A lone histidine sits among the many arginines of this site on the bacterial ribonuclease P protein component, close to a patch of valines and isoleucines. The binder is a 70-residue minibinder. All structures and outcomes here are computed predictions, untested by experiment.

Target sequence: MSARQLVPLRGHAATEELVRRGKRWRDPSGRVQVIALPRAESPLLCYIVIVSRAICPRAVGRNRIRRLLRESLRKIANDHPELVAPYSAIALRWLAAAPVRECKRLRLGDVLPAVRAALQKPLSPQ

Starting binder: MRVKNPRATYAAGLRLLERAEPKIKRAISVTEEGNTITVTNSSDSDEAWEFRGELLLKIEEFDEEMEAQQ

The two are predicted to dock like this:
Amino acid sequence: MSARQLVPLRGHAATEELVRRGKRWRDPSGRVQVIALPRAESPLLCYIVIVSRAICPRAVGRNRIRRLLRESLRKIANDHPELVAPYSAIALRWLAAAPVRECKRLRLGDVLPAVRAALQKPLSPQ
Amino acid sequence: MRVKNPRATYAAGLRLLERAEPKIKRAISVTEEGNTITVTNSSDSDEAWEFRGELLLKIEEFDEEMEAQQ
Repeated sequence: MSARQLVPLRGHAATEELVRRGKRWRDPSGRVQVIALPRAESPLLCYIVIVSRAICPRAVGRNRIRRLLRESLRKIANDHPELVAPYSAIALRWLAAAPVRECKRLRLGDVLPAVRAALQKPLSPQ
Repeated sequence: MRVKNPRATYAAGLRLLERAEPKIKRAISVTEEGNTITVTNSSDSDEAWEFRGELLLKIEEFDEEMEAQQ
């Protein structure tokens, strides 16, 4: 199965549709929320990554987590394309709050397992 | 986005936008008319599109929280 091309989600209607109509669930550990729309004709997978100030009050920490979320999604799309094949758009919202010092030290190994676990078991009750 | 508590939800949206970085504040506007909150991105910045998505999600959650408290 070929890797999907990931692009940032754009457009007023498209982003609102994801928020309003997307199916929502969390990974088993509750660290990440996925919001996703079913696959459309386009070969692209559109994405948004979300980290609020409540998770990390400093932008440097939030931006690191956003980067790790994007890297996680890209790695999963490359290594396990079946896990993203059902979707045309995905939002990943990080839920695990931490002090700025800890947010700045997060690594891919801290984020990727949660994202992968969420995509392996979609639509848990929430 | 149609909402059930437009004045309170609009105020929540403005508070979230006020805390954003200047680059985002210049690109994003939040307006309210009747029961509809509109969030507009005037840039082609991926960061602004991501913030708009976040803002839409949070104002929807705020509106739902307001309903649950009644």

Each variant is built on and compared with the baseline, the best design so far. Target residues, such as that histidine, target H12, are labelled as such; all others are the binder's.

## Variant 1: M1L

Flag on M1L: possible affinity loss. The N-terminal methionine makes a backbone hydrogen bond to target E16, which leucine only grazes. R52 gains a salt bridge with the same glutamate, apparently too little to compensate.

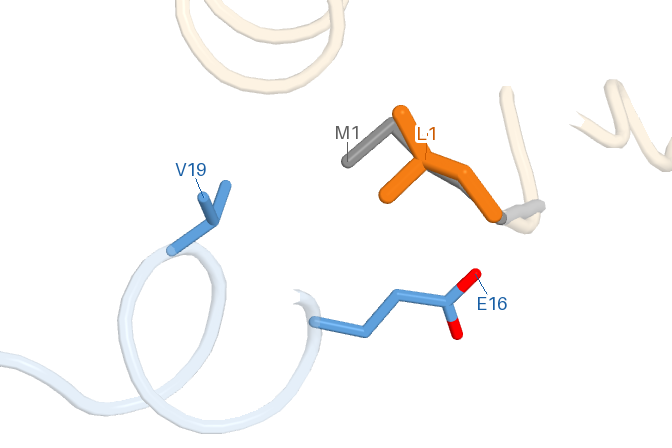
M1L beside target E16 and V19, with the old side chain gray, the new one orange and target residues blue. Only one of the repeated predictions is pictured each time, with dashes for its possible hydrogen bonds; the text goes by what most predictions agree on, which may be fewer bonds.

## Variant 2: D44E

The D44E variant looks like neither a better nor a worse binder than the baseline in the model. This loop residue loses its backbone hydrogen bond to target R10. Possibly offsetting that, R2 gains one to target R20 and E54 settles against target S52. D44 stays.

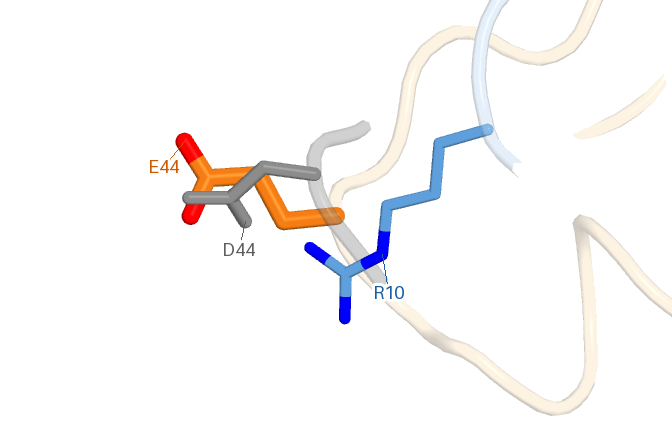
D44E with target R10.

## Variant 3: E61P

The E61P variant is predicted to bind far worse. E61, in helix 3, forms a salt bridge with target R93; with proline, the binder cannot be placed reliably. Proline lacks an amide hydrogen and probably disrupts the helix.

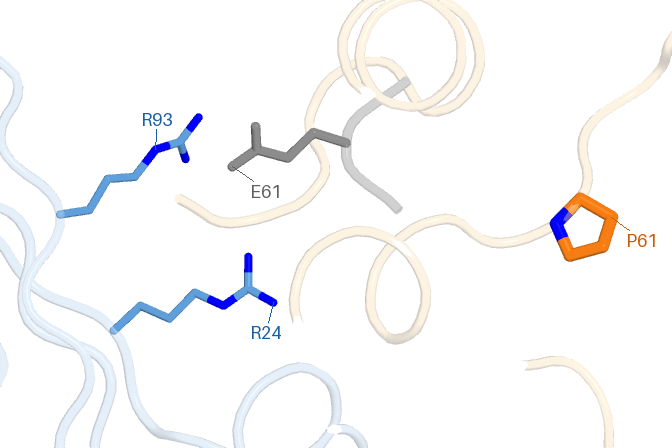
E61P laid onto the earlier pose, with target R24 and R93.

## Variant 4: R7E and K58A

Bearing R7E and K58A, the binder has about the same predicted affinity. Position 7, in helix 1, makes no lasting target contact either way. In helix 3, alanine gives up only the lysine's faint touches on target S52, R53 and R93. Neither mutation is kept.

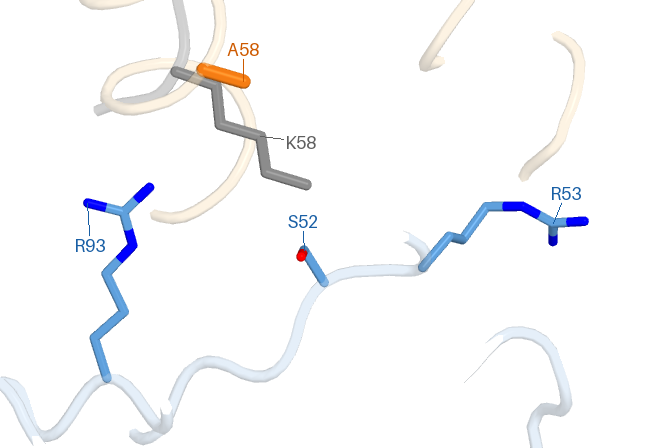
K58A with target S52, R53 and R93.

## Variant 5: L57T

Our model estimates that L57T boosts binding. In helix 3, leucine rests on target V19 and I35, whereas threonine rests on target V19 and I50 in a shifted pose.

The backbone hydrogen bonds of M1, N41 and D44 give way to ones from R2 to target R20 and from V39 to target H12, and M1 now lies against target E16. The smaller side chain may let the whole binder seat better. This becomes the baseline.

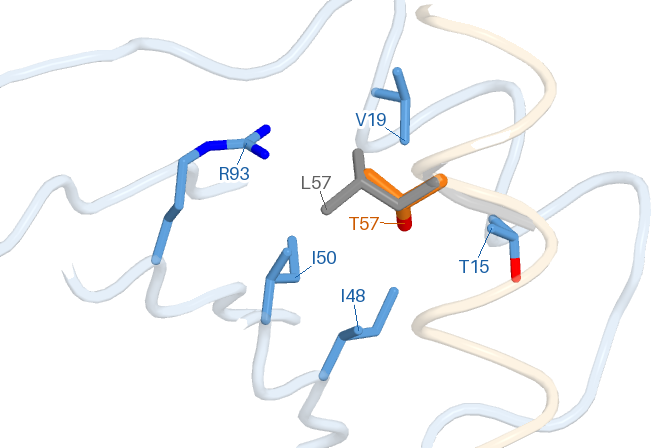
L57T with target T15, V19, I48, I50 and R93, the old binder laid onto the new pose.

## Variant 6: R52L

Flag on R52L: possible large affinity loss. From helix 3, arginine hydrogen-bonds to the backbone of target R10 and both bonds to and leans on target H12. Leucine merely brushes target T15 and I50, and the binder docks differently, suggesting that those polar contacts help set the pose.

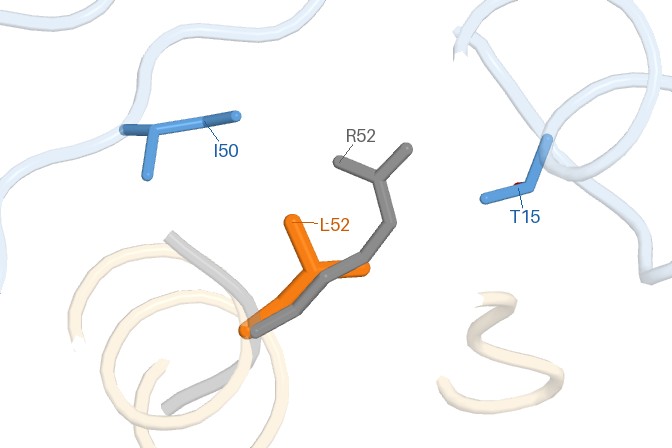
R52L with target T15 and I50, the old binder laid onto the new pose.

## Variant 7: M1V

The M1V variant is expected to bind far worse. Methionine lies against target E16, while valine leaves the docking uncertain. Leucine also fell short here, so a flexible, unbranched chain may fit best.

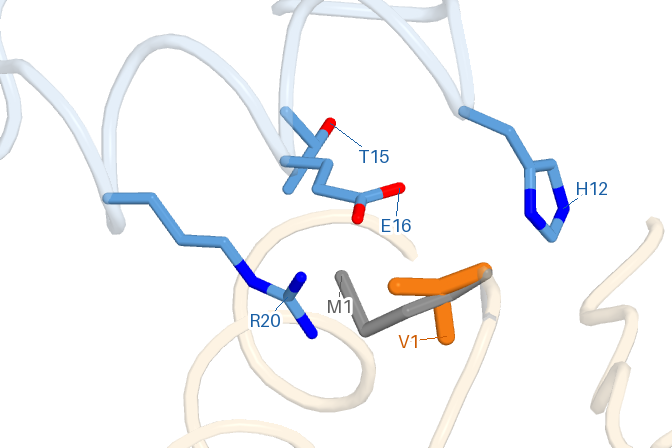
M1V laid onto the earlier pose, with target H12, T15, E16 and R20.

## Variant 8: E61D

Bearing E61D, the binder is predicted to bind much less strongly. Glutamate pairs with target R93, but aspartate yields no trustworthy pose despite having the same charge. Its shorter reach or lower helix propensity could be responsible.

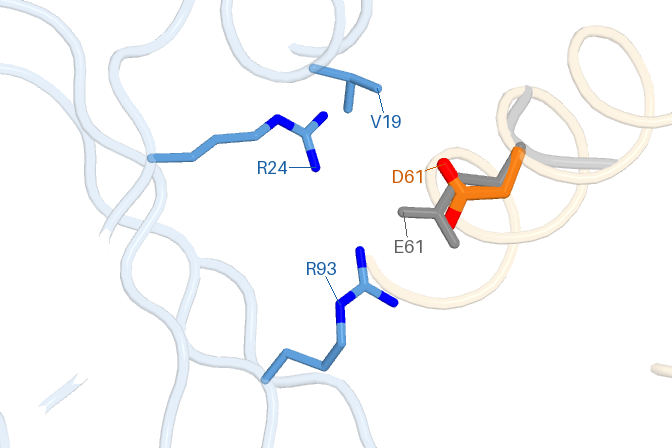
E61D laid onto the earlier pose, with target V19, R24 and R93.

## Variant 9: D46N

Our model estimates that D46N sharply diminishes binding. This helix 3 residue stays against target P8, but its salt bridge with target R10 becomes a hydrogen bond.

The pose shifts: W49 and E50 leave target P8, T40 and N41 replace V39 at target H12, and M1 regains its backbone bond to target E16. The negative charge may help position the helix on this basic surface.

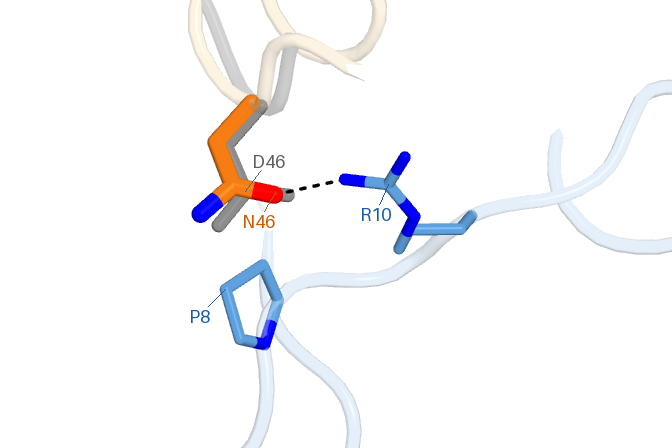
D46N with target P8 and R10, the old binder laid onto the new pose.

## Variant 10: L56I

Flag on L56I: possible large affinity loss. Leucine, in helix 3, nestles against target H12 and T15; isoleucine meets target V19 instead. M1 loses its packing against target E16, and V39 its bond to target H12. Branching near the backbone seems to fit poorly here.

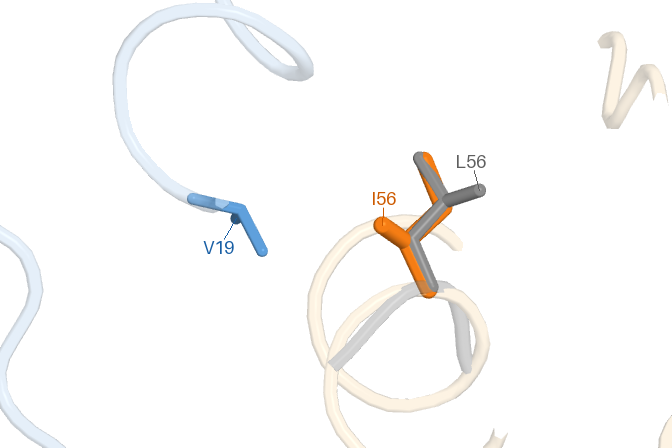
L56I with target V19, the old binder laid onto the new pose.

## Variant 11: V39A

The V39A variant looks level with the baseline in predicted binding and is not kept. This strand 2 residue bonds to target H12 through the backbone, which alanine does too. D46 loses its salt bridge with target R10 at no evident cost, so that bridge alone is unlikely to explain D46N.

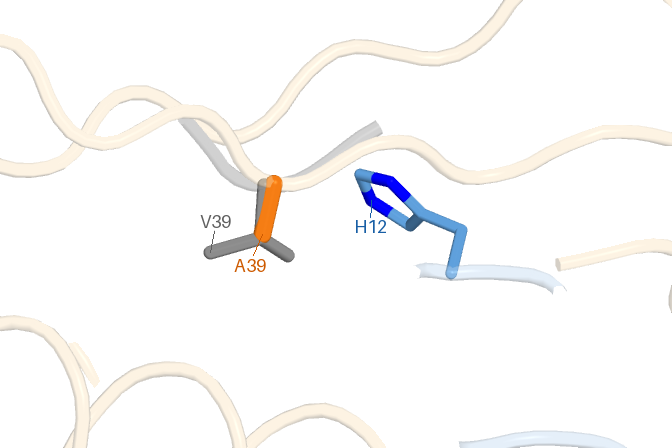
V39A with target H12.

## Variant 12: L56A

The L56A variant binds worse, by prediction. Leucine's packing against target H12 and T15 dwindles to a light touch on the threonine, presumably because alanine is too short. M1 also loses its packing against target E16, and E60 comes near that like charge.

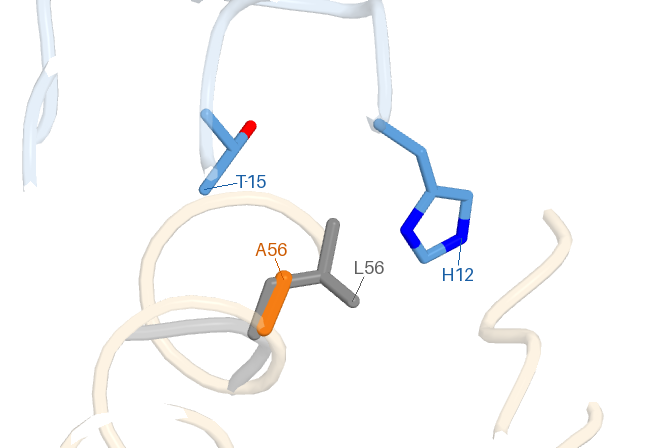
L56A with target H12 and T15.

## Variant 13: V39Q

Bearing V39Q, the binder is expected to bind far less strongly. Valine makes the backbone bond to target H12, whereas glutamine gives no dependable pose. Since alanine is tolerated, greater length or polarity may be the problem.

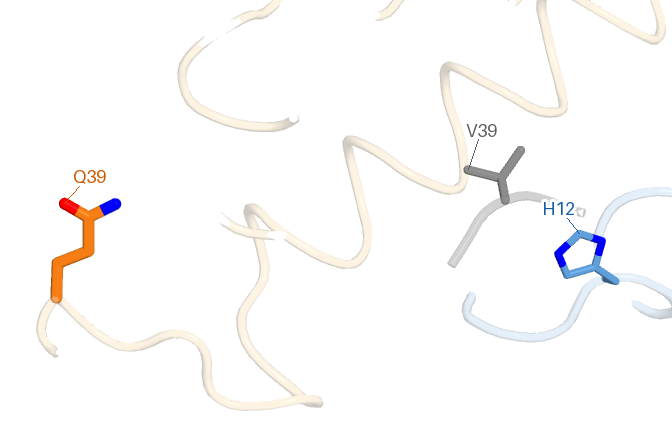
V39Q laid onto the earlier pose, with target H12.

## Variant 14: E61M

Our model estimates that E61M strengthens binding. Methionine trades the salt bridge with target R93 for packing against it. E64 gains a salt bridge with target R24, while R52 loses its hydrogen bond to target H12. Taken with proline and aspartate, this suggests that a long, helix-friendly chain matters more here than charge. E61M joins the baseline.

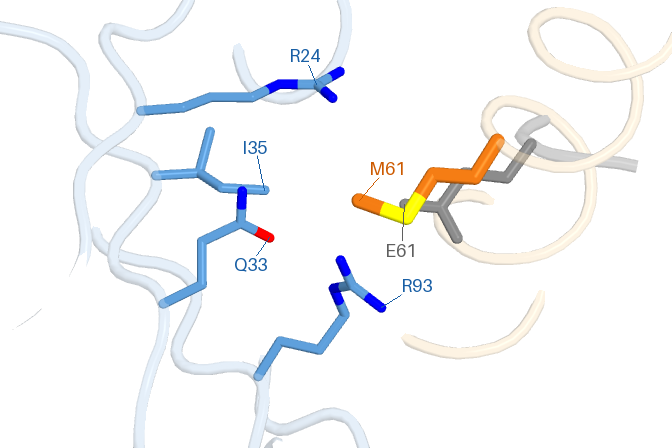
E61M with target R24, Q33, I35 and R93.

## Variant 15: E32R and E60I

Flag on E32R with E60I: possible affinity gain. Position 32, in strand 1, has no stable target contact before or after. In helix 3, E60 lies against target V19 and R20 and forms a salt bridge with the latter; isoleucine covers target E16 and V19, and M61 now reaches that valine too.

Better nonpolar packing is a plausible cause, but neither mutation is tested alone. Both enter the baseline.

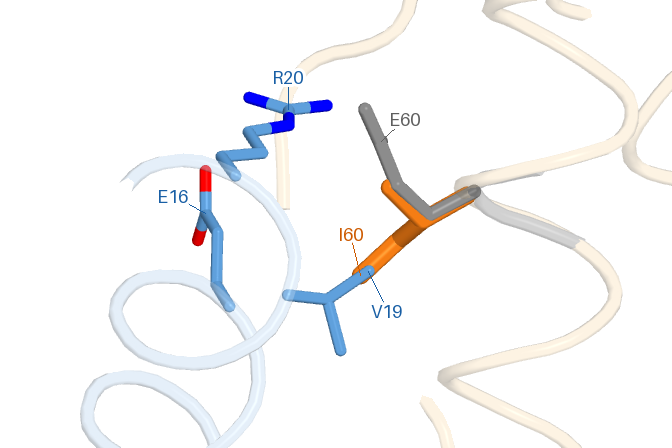
E60I with target E16, V19 and R20.

## Variant 16: W49E

The W49E variant looks like a far worse binder in the model. Tryptophan, in helix 3, spans target P8 and R10; glutamate keeps only the arginine. R52 also loses its bond to the target R10 backbone and its packing against target H12. A complementary charge apparently cannot replace the broad ring.

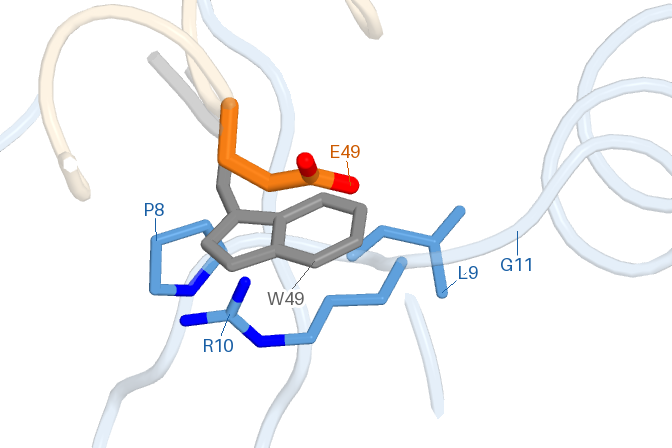
W49E with target P8, L9, R10 and G11.

## Variant 17: E54V

The E54V variant is computed to bind far worse. This helix 3 glutamate rests on target I50 and R66, forms a salt bridge with that arginine and hydrogen-bonds to the target V51 backbone. Valine only skims target I48, V49, I50 and R66, probably lacking both the reach and the polarity needed.

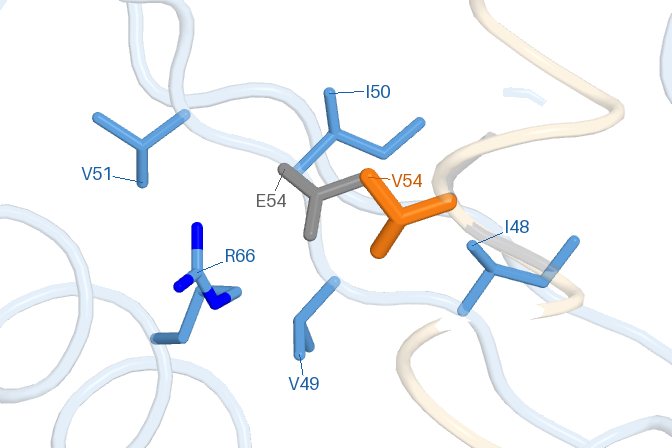
E54V with target I48, V49, I50, V51 and R66.

## Variant 18: V3A

Bearing V3A, the binder has essentially unchanged predicted affinity. The loop valine hardly reaches target R20 and alanine makes no persistent contact, so there seems little to lose. V3 stays.

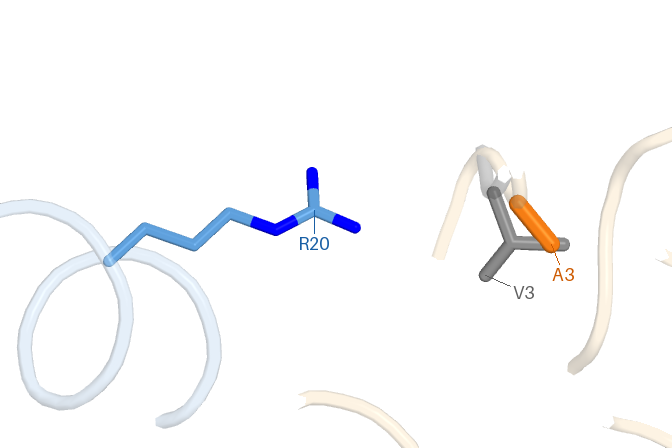
V3A with target R20.

## The resulting design

The best design carries E32R, L57T, E60I and M61 in place of E61. It is predicted to bind far better than the start, with a confidently modelled interface.

Final binder: MRVKNPRATYAAGLRLLERAEPKIKRAISVTREGNTITVTNSSDSDEAWEFRGELLTKIIMFDEEMEAQQ

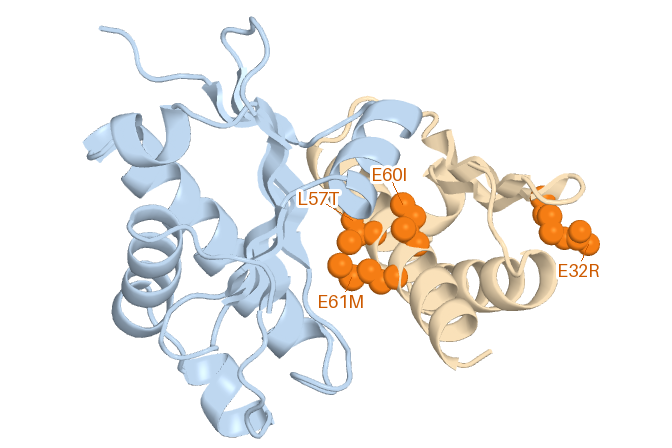
The final complex, with the target pale blue, the binder pale orange and side chains that differ from the start as orange spheres.

The predictions favor an interface carried by helix 3, with acidic side chains facing arginines: D46 at target R10 and E54 at target R66, joined by the untested E50 at target R70 and E64 at target R24. Along the stretch from target P8 to T15, they favor a broad aromatic at binder position 49, a hydrogen-bonding arginine at 52 and leucine at 56.

Around target V19, they prefer a small threonine at 57, a long methionine at 61 and perhaps isoleucine at 60, which is seen only alongside E32R. Outside the helix, they favor methionine at 1 and a small nonpolar residue at 39.

They argue against proline or aspartate at 61, glutamine at 39, glutamate at 49, and removing the charge at 46, 52 or 54. Even conservative hydrophobic swaps at 1 and 56 are predicted to weaken binding.